# Antibody Fv substitutions against a Veronia cytochrome C biogenesis protein

The starting design was an antibody Fv modelled across helices, strands and a loop of a cytochrome C biogenesis protein from Veronia. All structures and binding effects described here were computed, not measured.

Target: MAKNTLPSDSEKFAVVFTTYSDDAMGKLLIHTLLEEKWAACIQVYPVQSFYNWQGEIQSDDEKLVLIKTRRALFDGLCARILSLHSYEVPEIVMLPVMDGAADYLEWIKTNCRQA

Starting design: VH: QVQLPESGPRLVKPSETLSLTCSVSGESINSTLYFWTWIRQHPGKGLEWIGNIHIGDITFYSPSLKTRLTISIDTSKNQFYLRLNSATAADTAVYYCARRRVPDEDIEYDGDDMDVWGQGTTVTVSS VL: DIVMTQSPLSLPVTPGEPASISCRSSQSRSPRGLRTNVDWYLQKPGQSPQLLIYLTSNRLSGVPDRFSGSGSGTYFTLKISRVEAEDVGVYYCMQDNPALNTFGQGTKVEIK

Predicted structure:
């Protein structure tokens, strides 16, 4: 396995999470983020969401969206998701990638826009 | 210069399908920047949004029309289409097609981001 | 189902005076809500509608600076600081959410 070193800020990576329930909204979001190169890869996983609303626990079938991108892009990516998303307060959460396979991290870097 | 002429039958019989074509000229319809939109205006009344289509057959429909409505796109002909089933007299209107920018809060829109509307075509639903 | 309600529906104006049009959206009944921005259109007599303001407050390039938009939540306003004769027509607000683009009823602006 390739020896990993800590990347500079310009070479740091993230997984950004968001959700949606409407398939047309999800396709719009995914296609736009990839086409404009805000993300190198987007994975989608079906989830069941539970949360409080108006004093009662709600349950929704949604899709969890995992966005592989450069950490430096988060502010712009967040703004882009907000422009497209139909929810009033959409989930937009970033988790840092602490380490990864060198070729895969390089692939993310080359497939995302410059910060 | 981008133009969006509407075409199709001007008279539709009740219960039949209202079908319109929007022909896009001056640019490719194959763009992620825009929604391709149908709007109508009933006689003496305001504007009513019908629906949007984005490339890849991504559609958003007005809830009041959704059960009768199909919007489709053909990038090879540079056209998009409206089909409204089970027409009634209440569907009599001027129908517009339009190109509208997909929202982007991080940019300042310029002249290429302006909405482009067709001139409209009157469709009458009458026996 | 979101309803966009404009006020007033008819607005006679004197050239040179300010004008203001309001647009109120009904609240979404969905737990996730429906994020609302508003676009403003002008339909001059015999013409197709034209965009003036996008995403609540942004003036489209080429639109005179006497037009301004503002608002948030469920209440939005279009202001014309000094009305000119060419400003006559019907003004529409429209909810600009990719999932839903409901128009208001329109406000007819005319010279009195």
């Amino acid at each position: 396995m390739a020896k990993n070193t800590l990347p500079s800020d310009s070479e740091k990576f993230a997984v950004v999470f968001t959700t949606y329930s409407d398939d047309a909204m999800g396709k719009l979001l995914i296609h736009t983020l990839l086409e404009e190169k805000w993300a190198a890869c987007i994975q989608v996983y079906p989830v069941q969401s539970f949360y409080n609303w108006q004093g009662e626990i709600q349950s929704d079938d949604e899709k969890l969206v995992l966005i592989k991108t450069r950490r430096a892009l988060f502010d712009g990516l967040c703004a882009r998701i907000l422009s497209l998303h139909s929810y009033e307060v959409p989930e937009i959460v970033m988790l840092p990638v602490m380490d990864g396979a060198a070729d895969y991290l390089e692939w993310i870097k080359t497939n995302c826009r410059q910060a | 210069q981008v133009q969006l002429p509407e075409s199709g039958p001007r008279l539709v019989k009740p219960s039949e399908t209202l079908s319109l074509t929007c022909s896009v000229s001056g640019e490719s319809i194959n763009s992620t920047l825009y929604f391709w939109t149908w709007i109508r205006q009933h006689p003496g009344k305001g504007l009513e949004w019908i629906g949007n289509i984005h490339i890849g057959d991504i559609t958003f429909y007005s809830p009041s029309l959704k059960t009768r409505l199909t919007i489709s796109i053909d990038t090879s002909k540079n056209q998009f289409y409206l089909r409204l089933n089970s027409a009634t007299a209440a569907d009599t209107a001027v129908y517009y097609c339009a190109r509208r920018r997909v929202p982007d809060e991080d940019i300042e829109y310029d002249g290429d981001d302006m909405d482009v509307w067709g001139q409209g075509t009157t469709v009458t639903v009458s026996s | 189902d979101i309803v966009m309600t404009q006020s007033p529906l008819s607005l006679p104006v004197t050239p040179g005076e300010p004008a203001s049009i309001s647009c109120r959206s009904s609240q979404s009944r969905s737990p996730r809500g429906l994020r609302t921005n508003v676009d403003w259109y002008l339909q001059k007599p015999g013409q197709s509608p034209q965009l003036l303001i996008y995403l609540t407050s942004n003036r489209l390039s080429g639109v005179p600076d006497r037009f301004s938009g503002s608002g948030s939540g469920t209440y939005f306003t279009l202001k014309i600081s000094r009305v000119e004769a060419e400003d006559v027509g019907v003004y529409y607000c429209m909810q600009d959410n990719p999932a839903l683009n409901t128009f208001g009823q329109g406000t007819k602006v005319e010279i009195k």

Numbering runs sequentially along each chain, without an antibody scheme. Heavy-chain Phe35, His54, Ile58 and Phe60 gathered around target Leu28 on one helix, while heavy-chain CDR3 reached target Arg80 and Ser83 on another. Light-chain CDR1 lay against target Tyr51, Trp53 and the Ser86–Glu88 loop.

Step 1. Heavy-chain F60Y scored far below the starting design. Phe60 had packed against target Ala24, Met25 and Leu28, but the variant could not be placed reliably. The added hydroxyl may be costly to bury in this nonpolar patch.

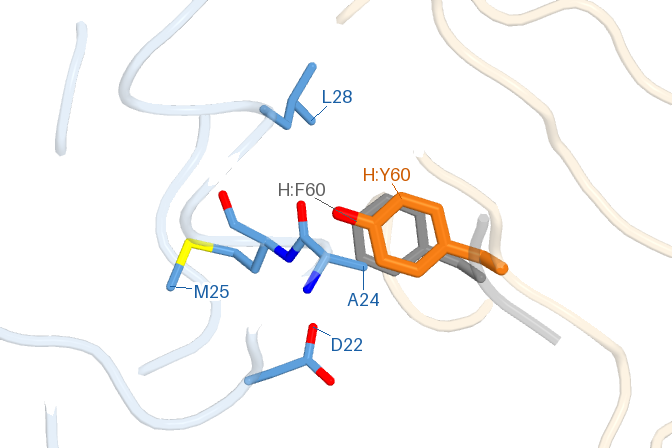
Heavy-chain F60Y, with the old side chain in gray, the new in orange, and target Asp22, Ala24, Met25 and Leu28 in blue. In every panel, a dashed line is a polar contact in that particular model; the text counts only contacts that most of the models share.

Step 2. Heavy-chain D104Y with light-chain P31R + L100S left predicted binding about the same and was not kept. Tyr104 traded a salt bridge to target Arg80 for a hydrogen bond and removed a negative charge near target Glu36. Arg31 retained proline's contacts with target Tyr51 and Trp53, adding hydrogen bonds to Gln58 and Ser59 and a salt bridge to Asp60. Neither residue at light-chain position 100 engaged the target steadily. Lost contacts from heavy-chain Pro103 and Glu105 may have offset the gains.

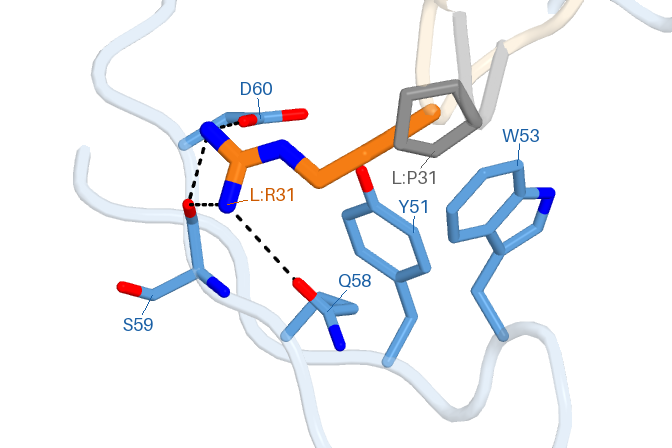
Light-chain P31R with target Tyr51, Trp53, Gln58, Ser59 and Asp60.

Step 3. Light-chain P98W was predicted to impair binding severely. Pro98 had nestled among target Met25, Leu28 and Leu84, and no dependable pose emerged with tryptophan. The indole was probably too large, though losing proline's backbone constraint could also have mattered.

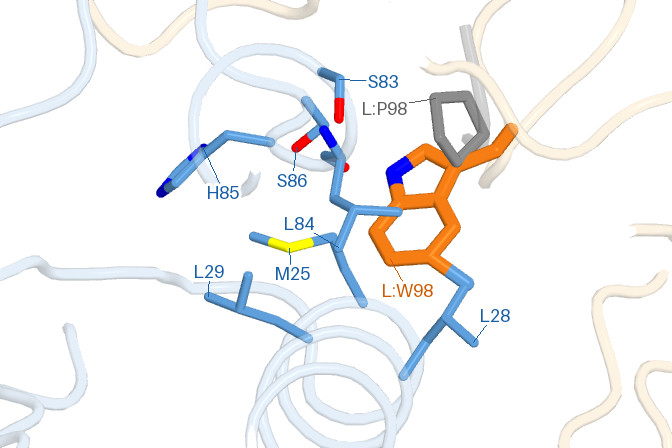
Light-chain P98W among target Met25, Leu28, Leu29 and Ser83–Ser86.

Step 4. With heavy-chain V102I, the modelled interface improved, and this became the working design. Valine had only grazed target Arg80 and Leu84, whereas isoleucine packed against Ser83 and Leu84, suggesting that its extra carbon filled a gap. Elsewhere, heavy-chain Thr32 gained hydrogen bonds to target Glu36 and Arg80. Heavy-chain Arg101 no longer held its like charge near that arginine, although neighbouring Pro103 lost its bond to it.

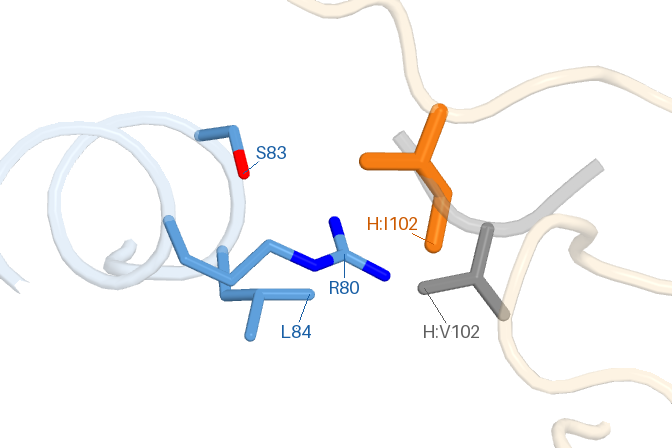
Heavy-chain V102I beside target Arg80, Ser83 and Leu84.

Step 5. Predicted binding was weaker with light-chain N97D. Asn97 had hydrogen-bonded to the backbone of target Ser86; aspartate still touched and bonded to that serine, but lost the backbone link. The site may prefer a neutral amide, which can donate a hydrogen bond as a carboxylate cannot.

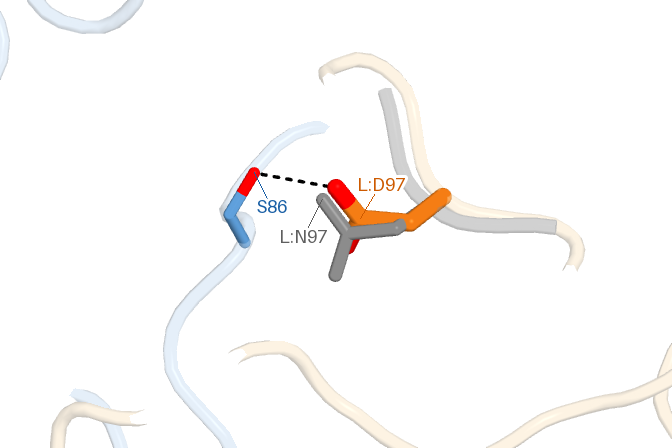
Light-chain N97D beside target Ser86.

Step 6. Light-chain R29F + P31V scored below the working design. Phe29 gave up arginine's salt bridge to target Glu88 and found no lasting partner. Val31 rested on target Tyr51 and Trp53 but lacked proline's backbone hydrogen bonds to Glu88 and Val89. Either substitution could have been responsible.

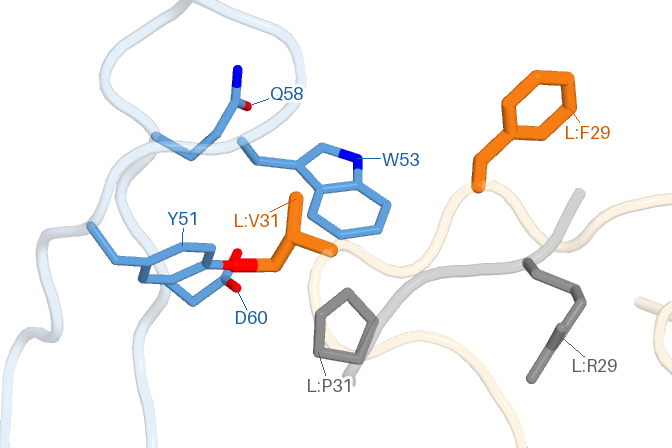
Light-chain R29F + P31V near target Tyr51, Trp53, Gln58 and Asp60, with the old binder laid onto the new pose.

Step 7. Heavy-chain D104N with light-chain R32V + R35Y was predicted to bind far more weakly, and its placement was uncertain. Asp104 had no stable contact by then. Arg32, however, had formed salt bridges to target Asp60 and Glu62, and Arg35 had bonded to the target backbone at Ser83, His85 and Ser86. Losing the arginines is the likelier cause, although neither was tested alone.

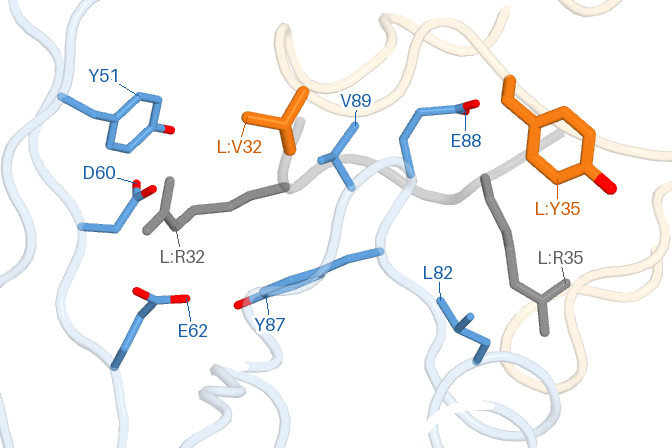
Light-chain R32V + R35Y laid onto the earlier design's pose, near target Tyr51, Asp60, Glu62, Leu82 and Tyr87–Val89.

Step 8. Light-chain S30G scored level with the working design and was set aside. Serine's packing against target Trp53 dwindled to a glancing touch, while light-chain Pro31 picked up target Tyr51, perhaps in compensation.

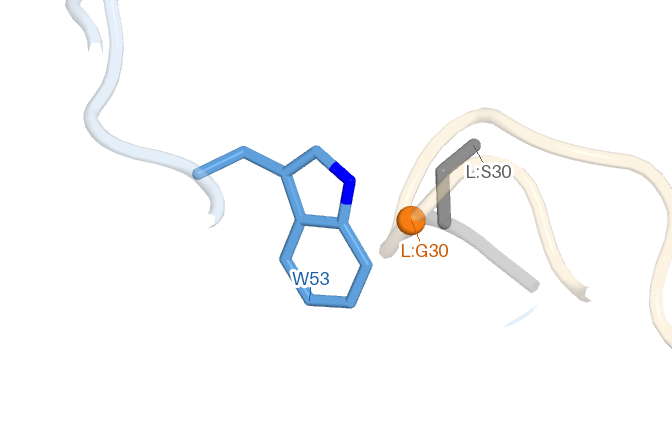
Light-chain S30G beside target Trp53.

Step 9. Under heavy-chain T32N + D104S and light-chain R32Y, the modelled interface deteriorated sharply. Asn32 still touched target Glu35 but lost threonine's bonds to Glu36 and Arg80, and Ser104 merely brushed target Arg80. Tyr32 hydrogen-bonded to target Glu62 and the Glu88–Val89 backbone, but could not replace arginine's salt bridges. Heavy-chain Ile102 and light-chain Pro98 also lost their packing on target Leu84, so the damage may have had several sources.

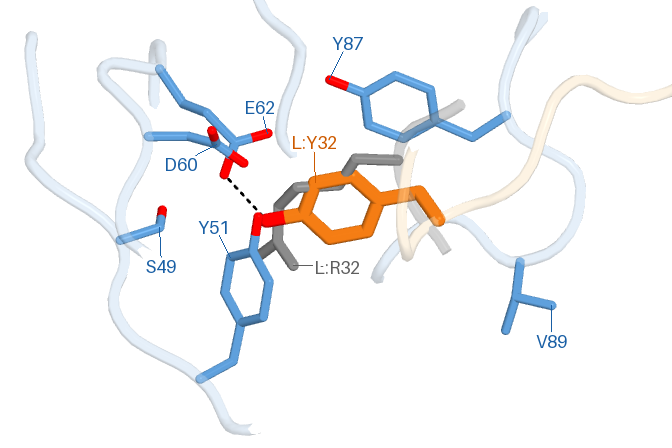
Light-chain R32Y with target Ser49, Tyr51, Asp60, Glu62, Tyr87 and Val89.

Step 10. Heavy-chain I55V with light-chain A99V was predicted to improve binding, and both were carried forward. Val55 largely gave up isoleucine's contact with target His31, while Val99 packed against target Ser86, which alanine had scarcely reached. The added packing is a plausible explanation, but the pair was never separated.

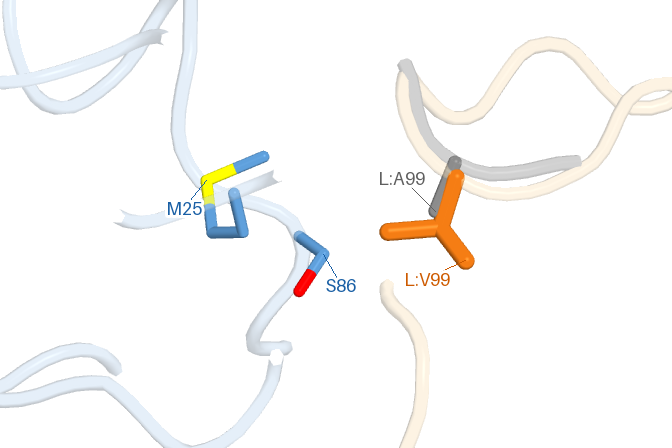
Light-chain A99V with target Met25 and Ser86.

Step 11. Light-chain G33S made predicted binding weaker. The backbone hydrogen bond to target Glu88 survived, but light-chain Pro98 lost contact with target Leu84. The local contacts do not explain the result; glycine may permit a loop shape that serine strains.

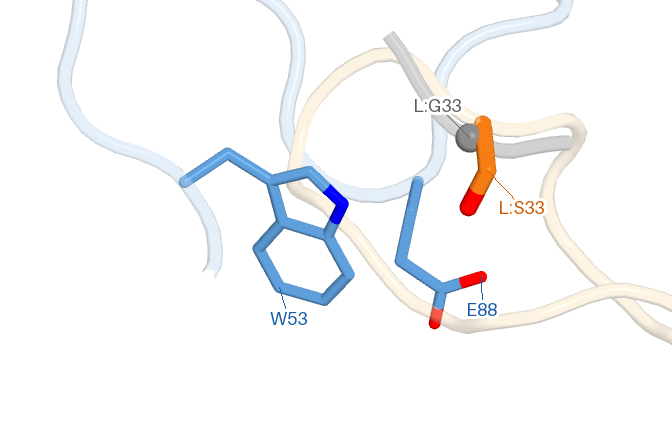
Light-chain G33S near target Trp53 and Glu88.

Step 12. Light-chain R32G + R35F + P98S scored far below the working design and yielded no trustworthy pose. Arg32 had paired with target Glu62 and lain against Tyr51 and Tyr87. Arg35 had bonded to the target backbone, and Pro98 had covered target Met25 and Leu84. Removing charge, hydrogen-bond donors and nonpolar packing together probably left too little to anchor the light chain.

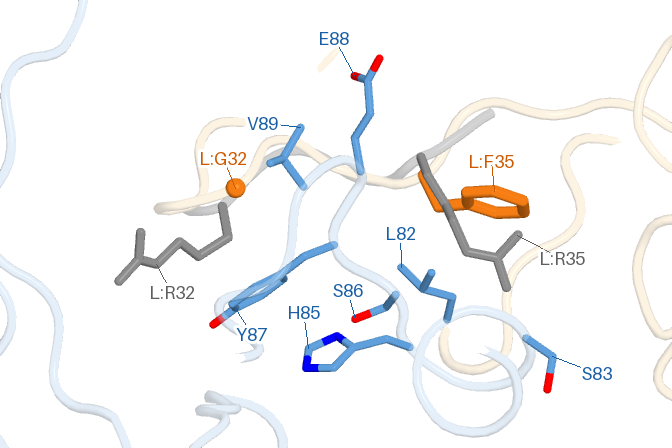
Light-chain R32G + R35F with target Leu82, Ser83 and His85–Val89.

Step 13. The variant carrying heavy-chain D57G + D104I and light-chain T36I was predicted to bind more tightly and became the working design. Position 57 made no persistent contact before or after. Ile104 skimmed target Ala79, Arg80 and Ser83, where aspartate had skimmed only Ala79, and Ile36 came just within reach of target Glu88. Such faint contacts neither explain the gain nor single out a substitution.

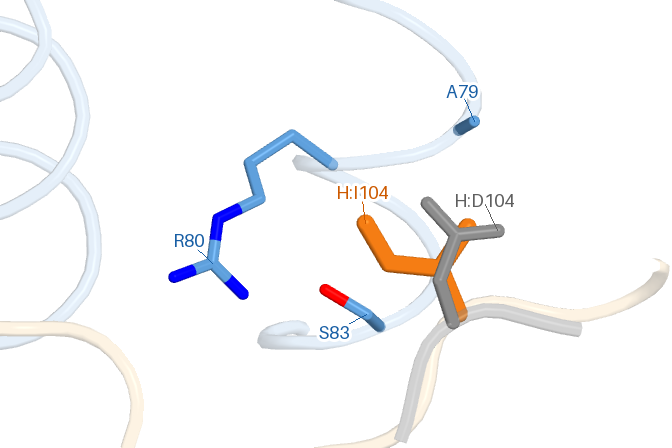
Heavy-chain D104I near target Ala79, Arg80 and Ser83.

Step 14. Heavy-chain G111E with light-chain S30G + N58K made no appreciable difference to predicted binding and was not adopted. Positions 111 and 58 remained without regular target contacts. Gly30 again loosened the contact with target Trp53, and light-chain Arg29 lost its salt bridge to target Glu88.

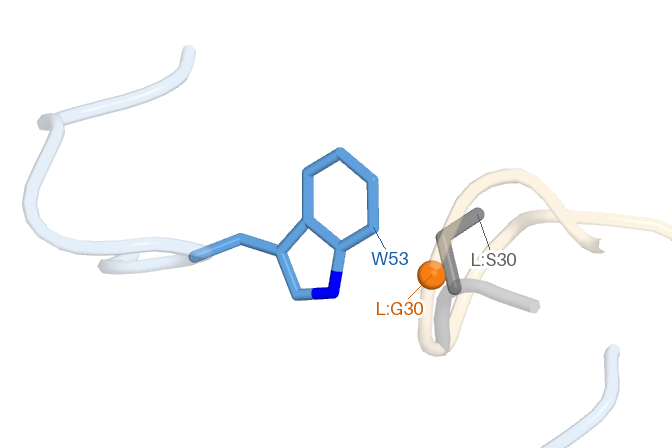
Light-chain S30G next to target Trp53.

Step 15. Heavy-chain D106G with light-chain S30G scored on a par with the working design, which was retained. Position 106 held no target contact in either form, and Gly30 only brushed target Trp53. Light-chain Arg29 again lost its salt bridge, while light-chain Pro31 and Pro98 gained contacts with target Tyr51 and His85, respectively.

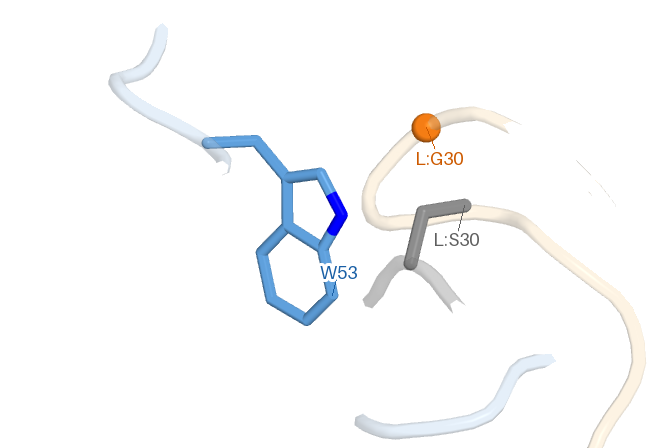
Light-chain S30G with target Trp53.

The best design came from step 13 and carried heavy-chain I55V + D57G + V102I + D104I and light-chain T36I + A99V. It scored far above the start, with a confidently predicted interface.

Final design: VH: QVQLPESGPRLVKPSETLSLTCSVSGESINSTLYFWTWIRQHPGKGLEWIGNIHVGGITFYSPSLKTRLTISIDTSKNQFYLRLNSATAADTAVYYCARRRIPIEDIEYDGDDMDVWGQGTTVTVSS VL: DIVMTQSPLSLPVTPGEPASISCRSSQSRSPRGLRINVDWYLQKPGQSPQLLIYLTSNRLSGVPDRFSGSGSGTYFTLKISRVEAEDVGVYYCMQDNPVLNTFGQGTKVEIK

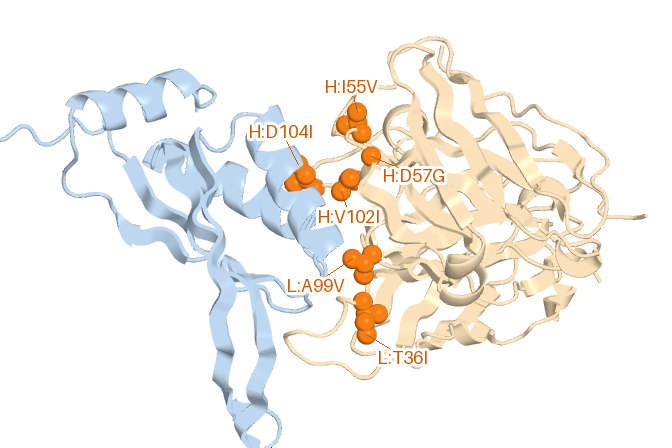
The whole final complex, with the target in pale blue, the binder in pale orange and the substituted side chains as orange spheres.

Against this target's helices, the predictions favor closely fitted nonpolar side chains: heavy-chain Phe35, Ile58 and Phe60 around target Leu28, and heavy-chain Ile102 and light-chain Pro98 on target Leu84. Heavy-chain Thr32 adds hydrogen bonds to target Glu36 and Arg80. Along the strands and loop, they favor light-chain Arg32 facing target Asp60 and Glu62, and light-chain Arg35 and Asn97 bonding to the target backbone. Light-chain Pro31 and Gly33 pair with the backbone around target Glu88, and light-chain Val99 packs against target Ser86.

The predictions disfavor a hydroxyl on heavy-chain Phe60 and, in the light chain, a bulky ring at 98, an acid at 97 or serine at 33. Every combination that removed light-chain Arg32 or Arg35 scored far lower, whereas light-chain Ser30 and the Arg29 salt bridge appeared dispensable. Each predicted gain left the anchoring residues in place and included a modest aliphatic addition at the edge of an existing contact.